# Mutating an antibody Fv against a MoaD family protein

The target was a MoaD family protein from Candidatus Methanomethylicaceae. Its site spanned helices and neighbouring loops, mixing hydrophobic side chains with charged ones.

Target: MRVKAEFFADLREKVGCPVKEVDFPGRTVLDLVAEIDALSGGGFMRHIVEGGRLKDLVKVLVNGRDIRGISGLYTELKEGDVVSFFPPVAGG

Starting Fv: VH: EVQLVQSGAEVKKPGESLKISCKGSGYTFTAYWIGWVRQMPGKGLEWMGMIYTHSGAAYYSEKFKVQVTISADKSISTAYLQWSSLKASDTAMYYCARNDPRRPLGLYYWGQGTLVTVSS VL: DIVMTQTPLSLSVTPGQPASISCRSSQSLEVAPGLYPLHWYLQKPGQSPQLLIYEASKRFSGVPDRFSGSGSGTDFTLKISRVEAEDVGVYYCMQLGVFPGTFGQGTKVEIK

Backbone model:
């Protein structure tokens, strides 16, 4: 499946771009994060995930909806979805 | 039909290297994670880690992180568990297991196991 | 690491009678509203573990309806409404909502 990944703040530099089309055989947000981690040379996963769940204060939106309100990292993706990654915001 | 077929039993000496395999069939191998589980003789099950077979990204239990390497060769639909230097305490049954694409946080289909015996 | 505690560790059951196994986690397993990656496995003598119940309460394909799971938060239960001879083995609960995945100690079920 193909999705559009959007990266905000420091994640743009970690990935090397503000937007990337990602073509991968997986179905979930976790699968997408693992794919982006490998595509960016490692290190992306640790900014998003800690211990198999989303890090505190990280936001991931699928078509504008926060995945914490759907199924978290289990959230199923569809062809053409837009997935937005926001890093932890340092206090205030 | 989903099948995970593991390599045969191994008898090794301490200090030797070993690479055991788990071949997936009946599904698109690269769409799934493969996990590894250890069972020491007479003991319970221990999760060792998982790999996303498409990217090769592997995630480990801290207990096993420096003891084993988890890898995959997607061209032959095979995941691997590897030791550079075996210890007698590595004697155990080792299982591979696959997740479900809609439910990634689980082990749904299991291989038959590979018995590894490490003795002098 | 999340500690998974099973009770009892051993259970001797007369055929046709019910059995119940408890699994308690050291912290909540909820990863999203109503979603608990808590699974139950049976390992029959000499066999690989097999999935019975996934996500606390859902029966896996081909699993008889005498097996049921329930619970939420930190407390989960596997029930067998009528134990049969083929149900002998060791039952494990397992969580994979937080890495590392962790198993309970196992509950040995035998026929008396």
């Amino acid at each position: 499946m193909r999705v559009k990944a959007e990266f905000f703040a420091d994640l743009r530099e970690k990935v090397g771009c503000p937007v990337k089309e990602v073509d991968f055989p997986g179905r979930t947000v976790l699968d997408l994060v693992a794919e982006i981690d490998a595509l960016s040379g490692g290190g992306f996963m640790r900014h998003i995930v800690e211990g198999g769940r989303l890090k505190d204060l990280v936001k991931v939106l699928v078509n504008g909806r926060d995945i914490r309100g759907i199924s978290g990292l289990y959230t199923e993706l569809k062809e053409g979805d837009v997935v937005s990654f926001f890093p932890p915001v340092a206090g205030g | 039909e989903v099948q995970l077929v593991q390599s045969g039993a191994e008898v090794k000496k301490p200090g030797e290297s070993l690479k055991i395999s788990c071949k997936g069939s009946g599904y698109t191998f690269t769409a799934y994670w493969i996990g590894w589980v250890r069972q020491m003789p007479g003991k319970g099950l221990e999760w060792m880690g998982m790999i996303y077979t498409h990217s090769g990204a592997a995630y480990y239990s801290e207990k096993f992180k420096v003891q084993v390497t988890i890898s995959a060769d997607k061209s032959i639909s095979t995941a691997y568990l590897q030791w550079s230097s075996l210890k007698a305490s590595d004697t155990a049954m080792y299982y591979c297991a696959r997740n479900d694409p809609r439910r990634p946080l689980g082990l749904y289909y299991w291989g038959q196991g590979t018995l590894v015996t490490v003795s002098s | 690491d999340i500690v998974m505690t099973q009770t009892p560790l051993s259970l001797s059951v007369t055929p046709g009678q019910p059995a119940s196994i408890s699994c308690r986690s050291s912290q909540s397993l909820e990863v999203a509203p109503g979603l608990y990656p808590l699974h139950w496995y049976l390992q029959k003598p000499g066999q690989s573990p097999q999935l019975l119940i996934y996500e606390a309460s859902k029966r896996f394909s081909g699993v008889p309806d005498r097996f049921s799971g329930s619970g939420s938060g930190t407390d989960f239960t596997l029930k067998i409404s009528r134990v049969e001879a083929e149900d002998v083995g060791v039952y494990y609960c397992m969580q994979l909502g937080v890495f590392p995945g962790t198993f309970g100690q196992g509950t040995k079920v035998e026929i008396k």

All structures and binding effects here came from computation, not experiment. Numbering is sequential along each chain, and "the template" means the best design so far.

## 1. Light-chain V98->L and F99->I

The light-chain V98->L, F99->I variant roughly paralleled the template in predicted binding. L98 kept valine's contact with target R53 and added G51. I99 lost the ring's packing against target G51 and G52 but kept the backbone hydrogen bond to G51. These hydrophobic replacements seemed tolerable together, but were not carried forward.

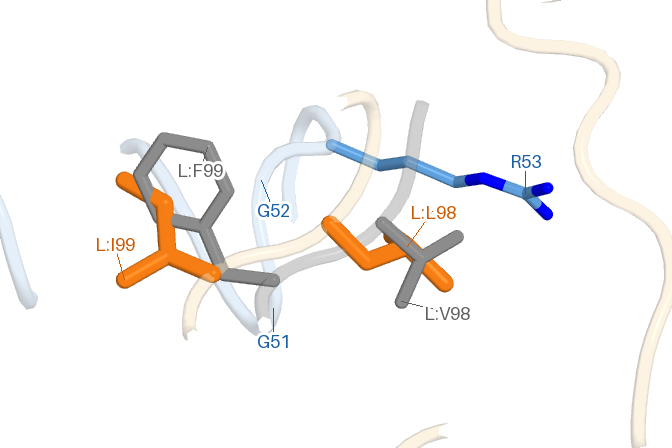
Light-chain V98->L and F99->I beside target G51, G52 and R53, with old side chains gray, new ones orange and target residues blue. Throughout, dashed lines are the polar contacts of just the one model drawn; a bond that most other predictions lack is treated as absent in the text.

## 2. Heavy-chain W33->L

The heavy-chain W33->L variant was expected to bind far more weakly than the template. Tryptophan had rested against target L30 and A34 while hydrogen-bonding to D31. The variant could not be placed reliably, plausibly because leucine is smaller and lacks the indole NH. W33 stayed.

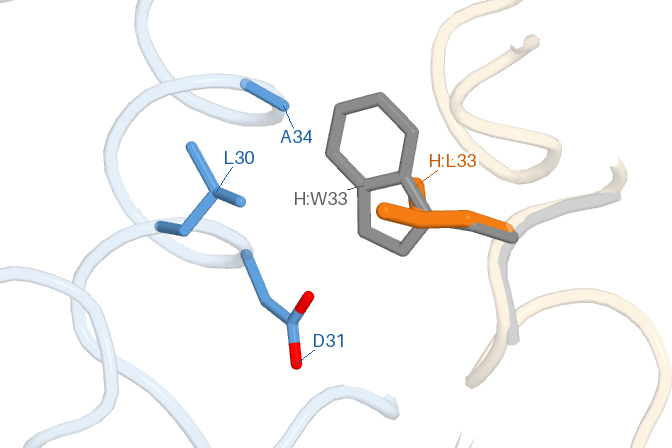
Heavy-chain W33->L, laid onto the earlier design's pose, with target L30, D31 and A34.

## 3. Heavy-chain R102->D

With heavy-chain R102->D, predicted binding worsened greatly. Arginine had contacted target E76 while sitting near the like charge of target R27. Aspartate gave no dependable pose; perhaps its shorter reach and repulsion from E76 outweighed any attraction to R27. R102 stayed.

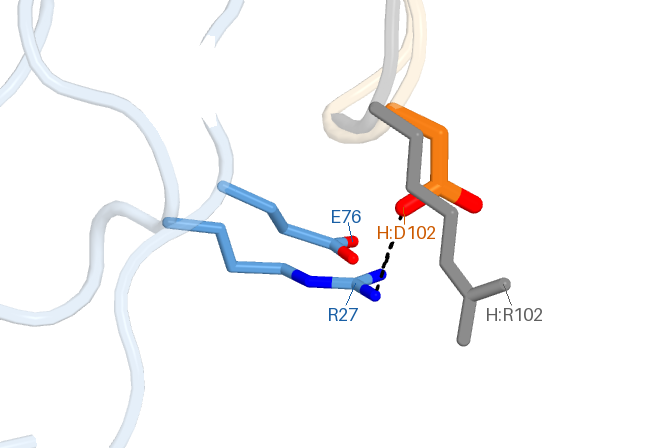
Heavy-chain R102->D with target R27 and E76.

## 4. Heavy-chain H54->Q

Engineered into the template, heavy-chain H54->Q loosened modelled binding. Histidine had leaned on target P25 and hydrogen-bonded to E35. Glutamine can also donate hydrogen bonds, so the ring's shape may have mattered, though the variant's placement was uncertain. H54 stayed.

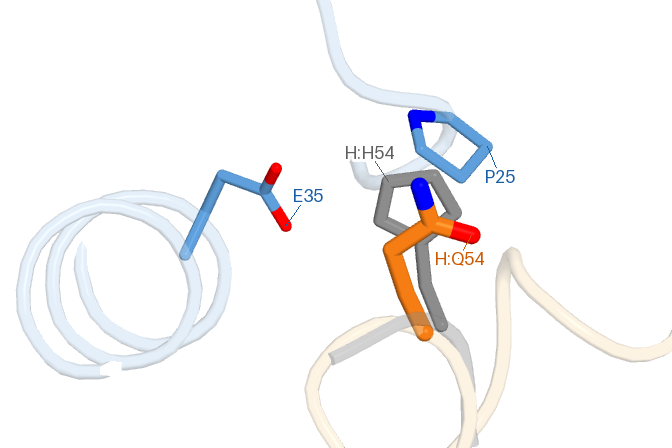
Heavy-chain H54->Q, superimposed on the earlier pose, with target P25 and E35.

## 5. Heavy-chain T30->Q

Heavy-chain T30->Q was predicted to enhance affinity over the template. Both side chains only grazed target P25. Elsewhere, heavy-chain S55 gained contact with target E35, and heavy-chain R102 lost its contact with target E76. These shifts did not clearly explain the gain. The variant became the template.

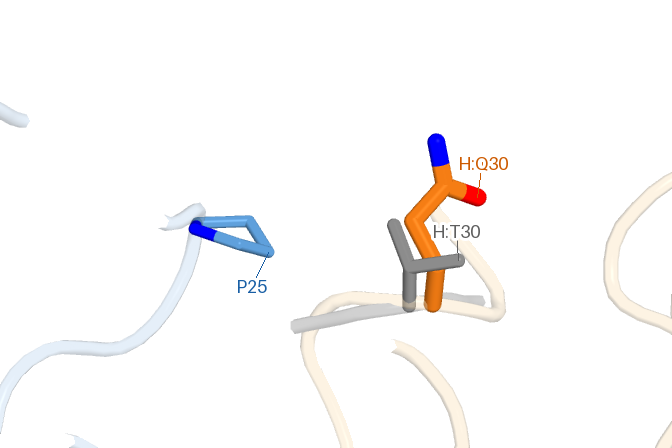
Heavy-chain T30->Q with target P25.

## 6. Heavy-chain Y52->L

The heavy-chain Y52->L variant fell far short of the template in computed binding. Tyrosine had hydrogen-bonded to the backbone of target G26 and lain against D31 and A34. Leucine has neither ring nor hydroxyl, which may explain why no convincing complex emerged. Y52 stayed.

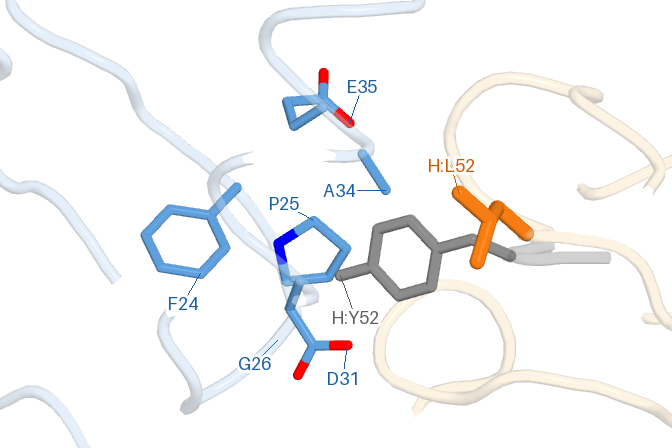
Heavy-chain Y52->L with target G26, D31, A34 and their neighbours.

## 7. Heavy-chain L105->R

The heavy-chain L105->R variant was expected to bind much more weakly than the template. Leucine had nestled against target L30 and Y74, a hydrophobic patch where burying a charge was probably costly. The variant's pose was unresolved, and L105 stayed.

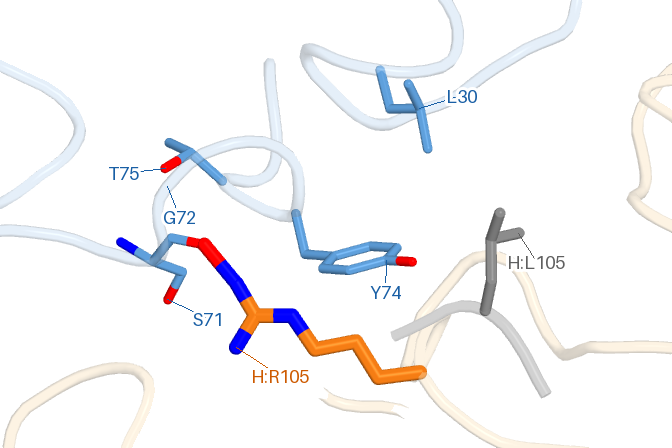
Heavy-chain L105->R with target L30, Y74 and nearby residues.

## 8. Light-chain F99->N

For light-chain F99->N, the predicted consequence was much worse binding. Phenylalanine had covered target G51 and G52, with a backbone hydrogen bond to G51; asparagine yielded no trustworthy placement. Since isoleucine was tolerated in trial 1, hydrophobicity may have mattered more than aromaticity. F99 stayed.

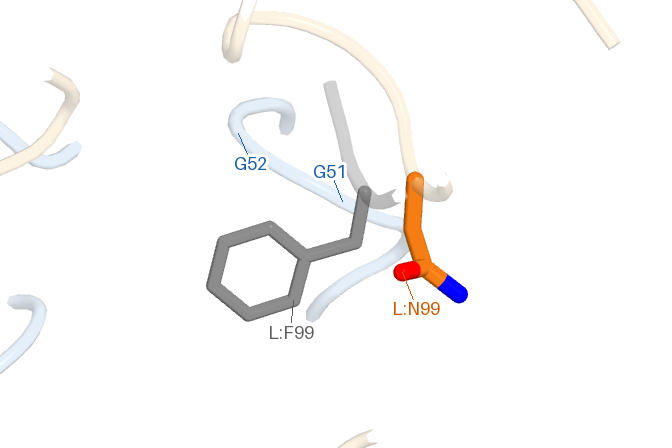
Light-chain F99->N with target G51 and G52.

## 9. Heavy-chain P104->W

Introduced into the template, heavy-chain P104->W sharply loosened predicted binding. Proline had sat against target Y74. Tryptophan may have crowded that spot or removed a useful backbone restraint in CDR-H3, but the model was too uncertain to tell. P104 stayed.

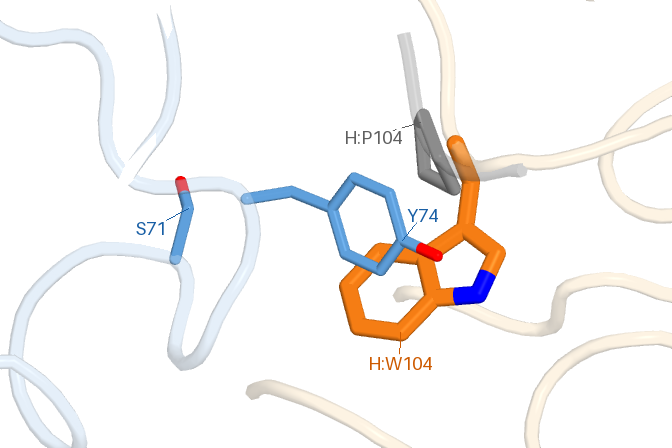
Heavy-chain P104->W with target S71 and Y74.

## 10. Heavy-chain Y59->T

Heavy-chain Y59->T was predicted to reduce affinity relative to the template. Tyrosine had hydrogen-bonded to target D37 and touched M45. Threonine was probably too short to do the same, although its contacts could not be established. Y59 stayed.

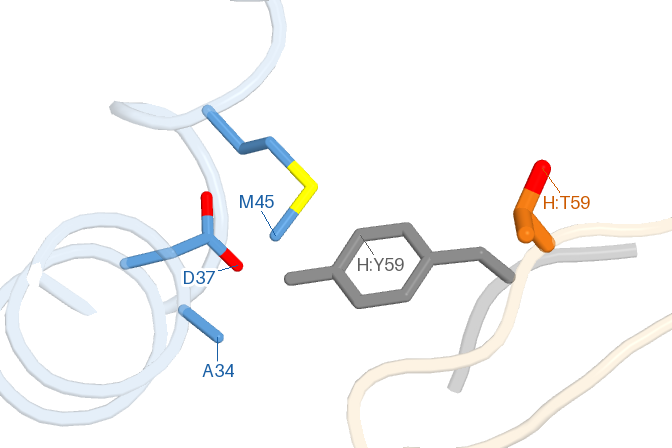
Heavy-chain Y59->T with target A34, D37 and M45.

## 11. Heavy-chain P101->L

The heavy-chain P101->L variant far outperformed the template in predicted binding. Leucine met target R27, as proline had. Further along CDR-H3, R102 regained target E76, and heavy-chain P104 picked up target T28 and L30. Releasing proline's backbone constraint may have let the loop settle more snugly. This became the template.

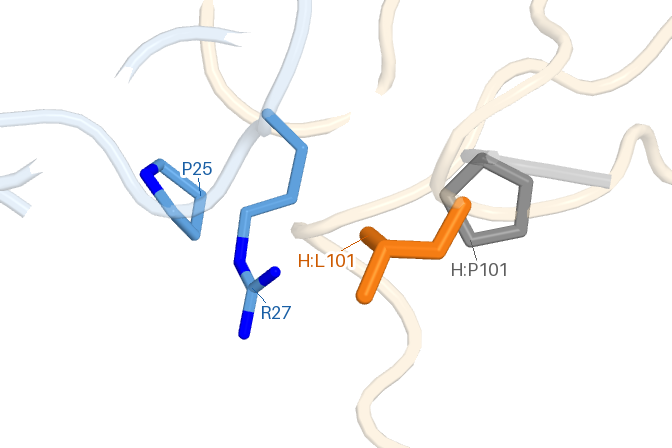
Heavy-chain P101->L with target P25 and R27.

## 12. Heavy-chain T28->R and Q30->T

The heavy-chain T28->R, Q30->T variant was expected to bind more weakly than the template. R28 reached target P25, where threonine had made no lasting contact, and position 30 still only brushed that proline. The contacts did not explain the loss, and neither mutation could be blamed alone. Both were dropped.

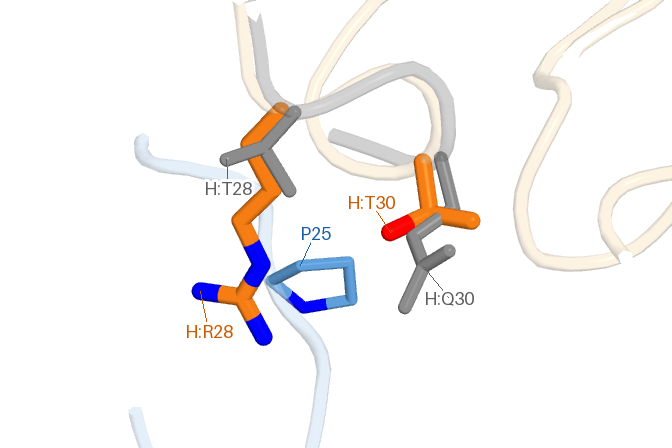
Heavy-chain T28->R and Q30->T with target P25.

## 13. Light-chain E55->G

With light-chain E55->G, computed binding worsened greatly. Glutamate had only skimmed target Y74, and glycine made no stable contact. However, heavy-chain P104 lost target T28, L30 and Y74, suggesting that the glutamate helped hold CDR-H3 in position. E55 stayed.

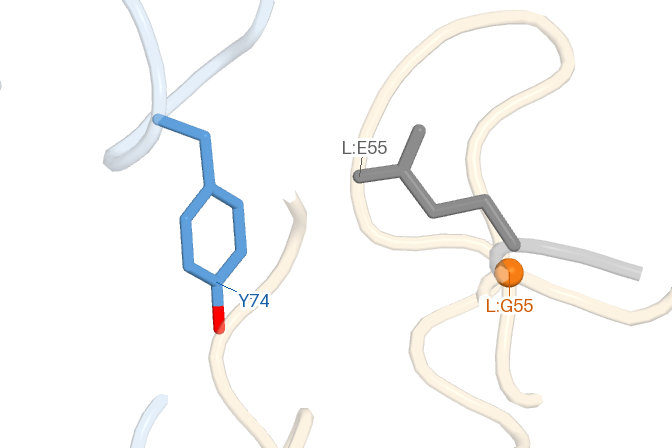
Light-chain E55->G with target Y74.

## 14. Heavy-chain T28->R and light-chain P100->S

Engineered in together, heavy-chain T28->R and light-chain P100->S greatly tightened predicted binding. R28 again reached target P25, while S100, like the proline, made no consistent target contact. Heavy-chain Y59 added packing against target D37, and both heavy-chain L105 and light-chain V31 gained target G52.

Meanwhile, light-chain P37 lost target Y74, and target G51 lost its packing with light-chain V98 and its backbone hydrogen bond with light-chain F99. The interface apparently reseated, though this trial could not separate the mutations' contributions. The variant became the template.

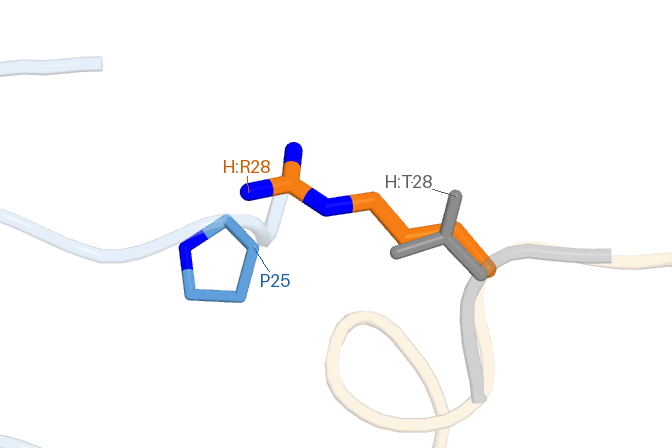
Heavy-chain T28->R with target P25.

## 15. Light-chain A32->Y

Light-chain A32->Y was predicted to roughly preserve the template's affinity. Tyrosine kept alanine's contact with target S71, and added packing against I70 and a hydrogen bond to its backbone. Heavy-chain R102 also gained target R27, but heavy-chain W33 and L105 lost target L30 and G52 respectively, perhaps cancelling the gains. A32 stayed.

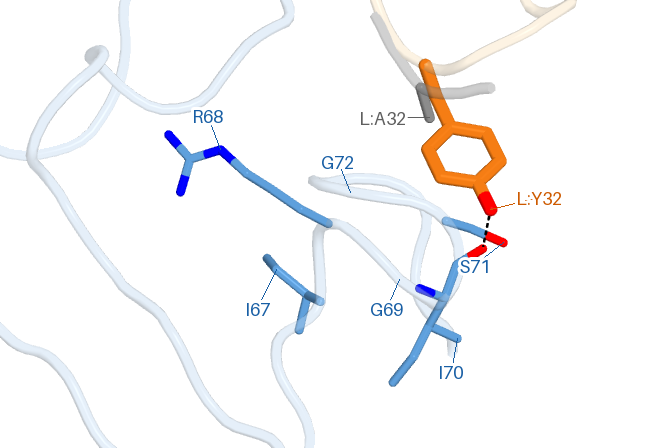
Light-chain A32->Y with target I67 through G72.

## 16. Heavy-chain R28->T and Q30->T

The heavy-chain R28->T, Q30->T variant about matched the template in modelled binding. Position 28 lost target P25, position 30 still grazed it, and heavy-chain R102 gained target R27. That both reversions were tolerated hinted that light-chain S100 mattered more in trial 14, though it was never tested alone. The template stood.

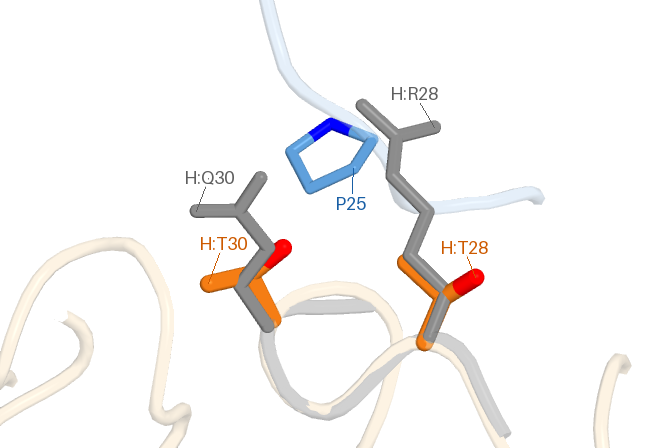
Heavy-chain R28->T and Q30->T with target P25.

## 17. Light-chain P33->D

The light-chain P33->D variant was expected to bind about as tightly as the template. Proline had made glancing contact with target R68. Despite its complementary charge, aspartate formed no persistent contact, suggesting a peripheral position. P33 stayed.

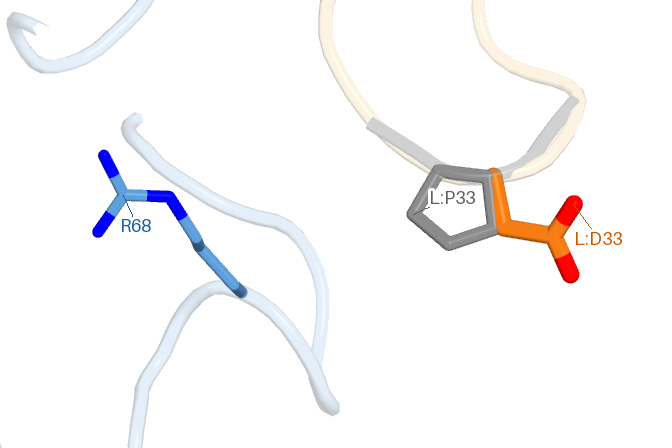
Light-chain P33->D with target R68.

## The final design and what the target wants

The best design came from trial 14, carrying heavy-chain T28->R, T30->Q and P101->L plus light-chain P100->S. Its predicted binding was far better than the starting design's, with a confidently modelled interface.

Final Fv: VH: EVQLVQSGAEVKKPGESLKISCKGSGYRFQAYWIGWVRQMPGKGLEWMGMIYTHSGAAYYSEKFKVQVTISADKSISTAYLQWSSLKASDTAMYYCARNDLRRPLGLYYWGQGTLVTVSS VL: DIVMTQTPLSLSVTPGQPASISCRSSQSLEVAPGLYPLHWYLQKPGQSPQLLIYEASKRFSGVPDRFSGSGSGTDFTLKISRVEAEDVGVYYCMQLGVFSGTFGQGTKVEIK

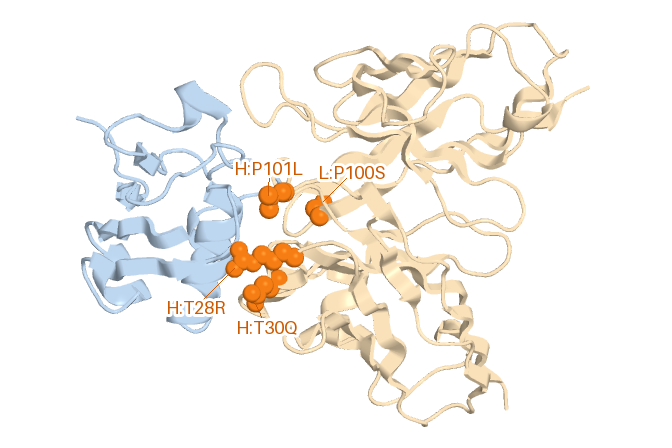
The whole final complex, with the target pale blue, the binder pale orange and side chains differing from the start as orange spheres.

The predictions favored hydrogen-bonding rings at heavy-chain W33, Y52, H54 and Y59, facing target P25, G26 and the acidic helix bearing D31, E35 and D37. In CDR-H3, they favored leucine at 101, arginine at 102 (salt-bridged to target E76 in the final model), and nonpolar heavy-chain P104 and L105 against target L30 and Y74. On the light chain, they favored a hydrophobic residue at 99, which ended up against target M45 and R46, along with glutamate at 55 and probably serine at 100.

They disfavored replacing those rings with smaller or nonaromatic side chains, reversing the charge at heavy-chain 102, adding bulk at 104 or charge at 105, and stripping light-chain 55 to glycine. Extra contacts at the rim did not reliably improve predicted affinity, whereas both large predicted gains accompanied shifts in how the loops met the target.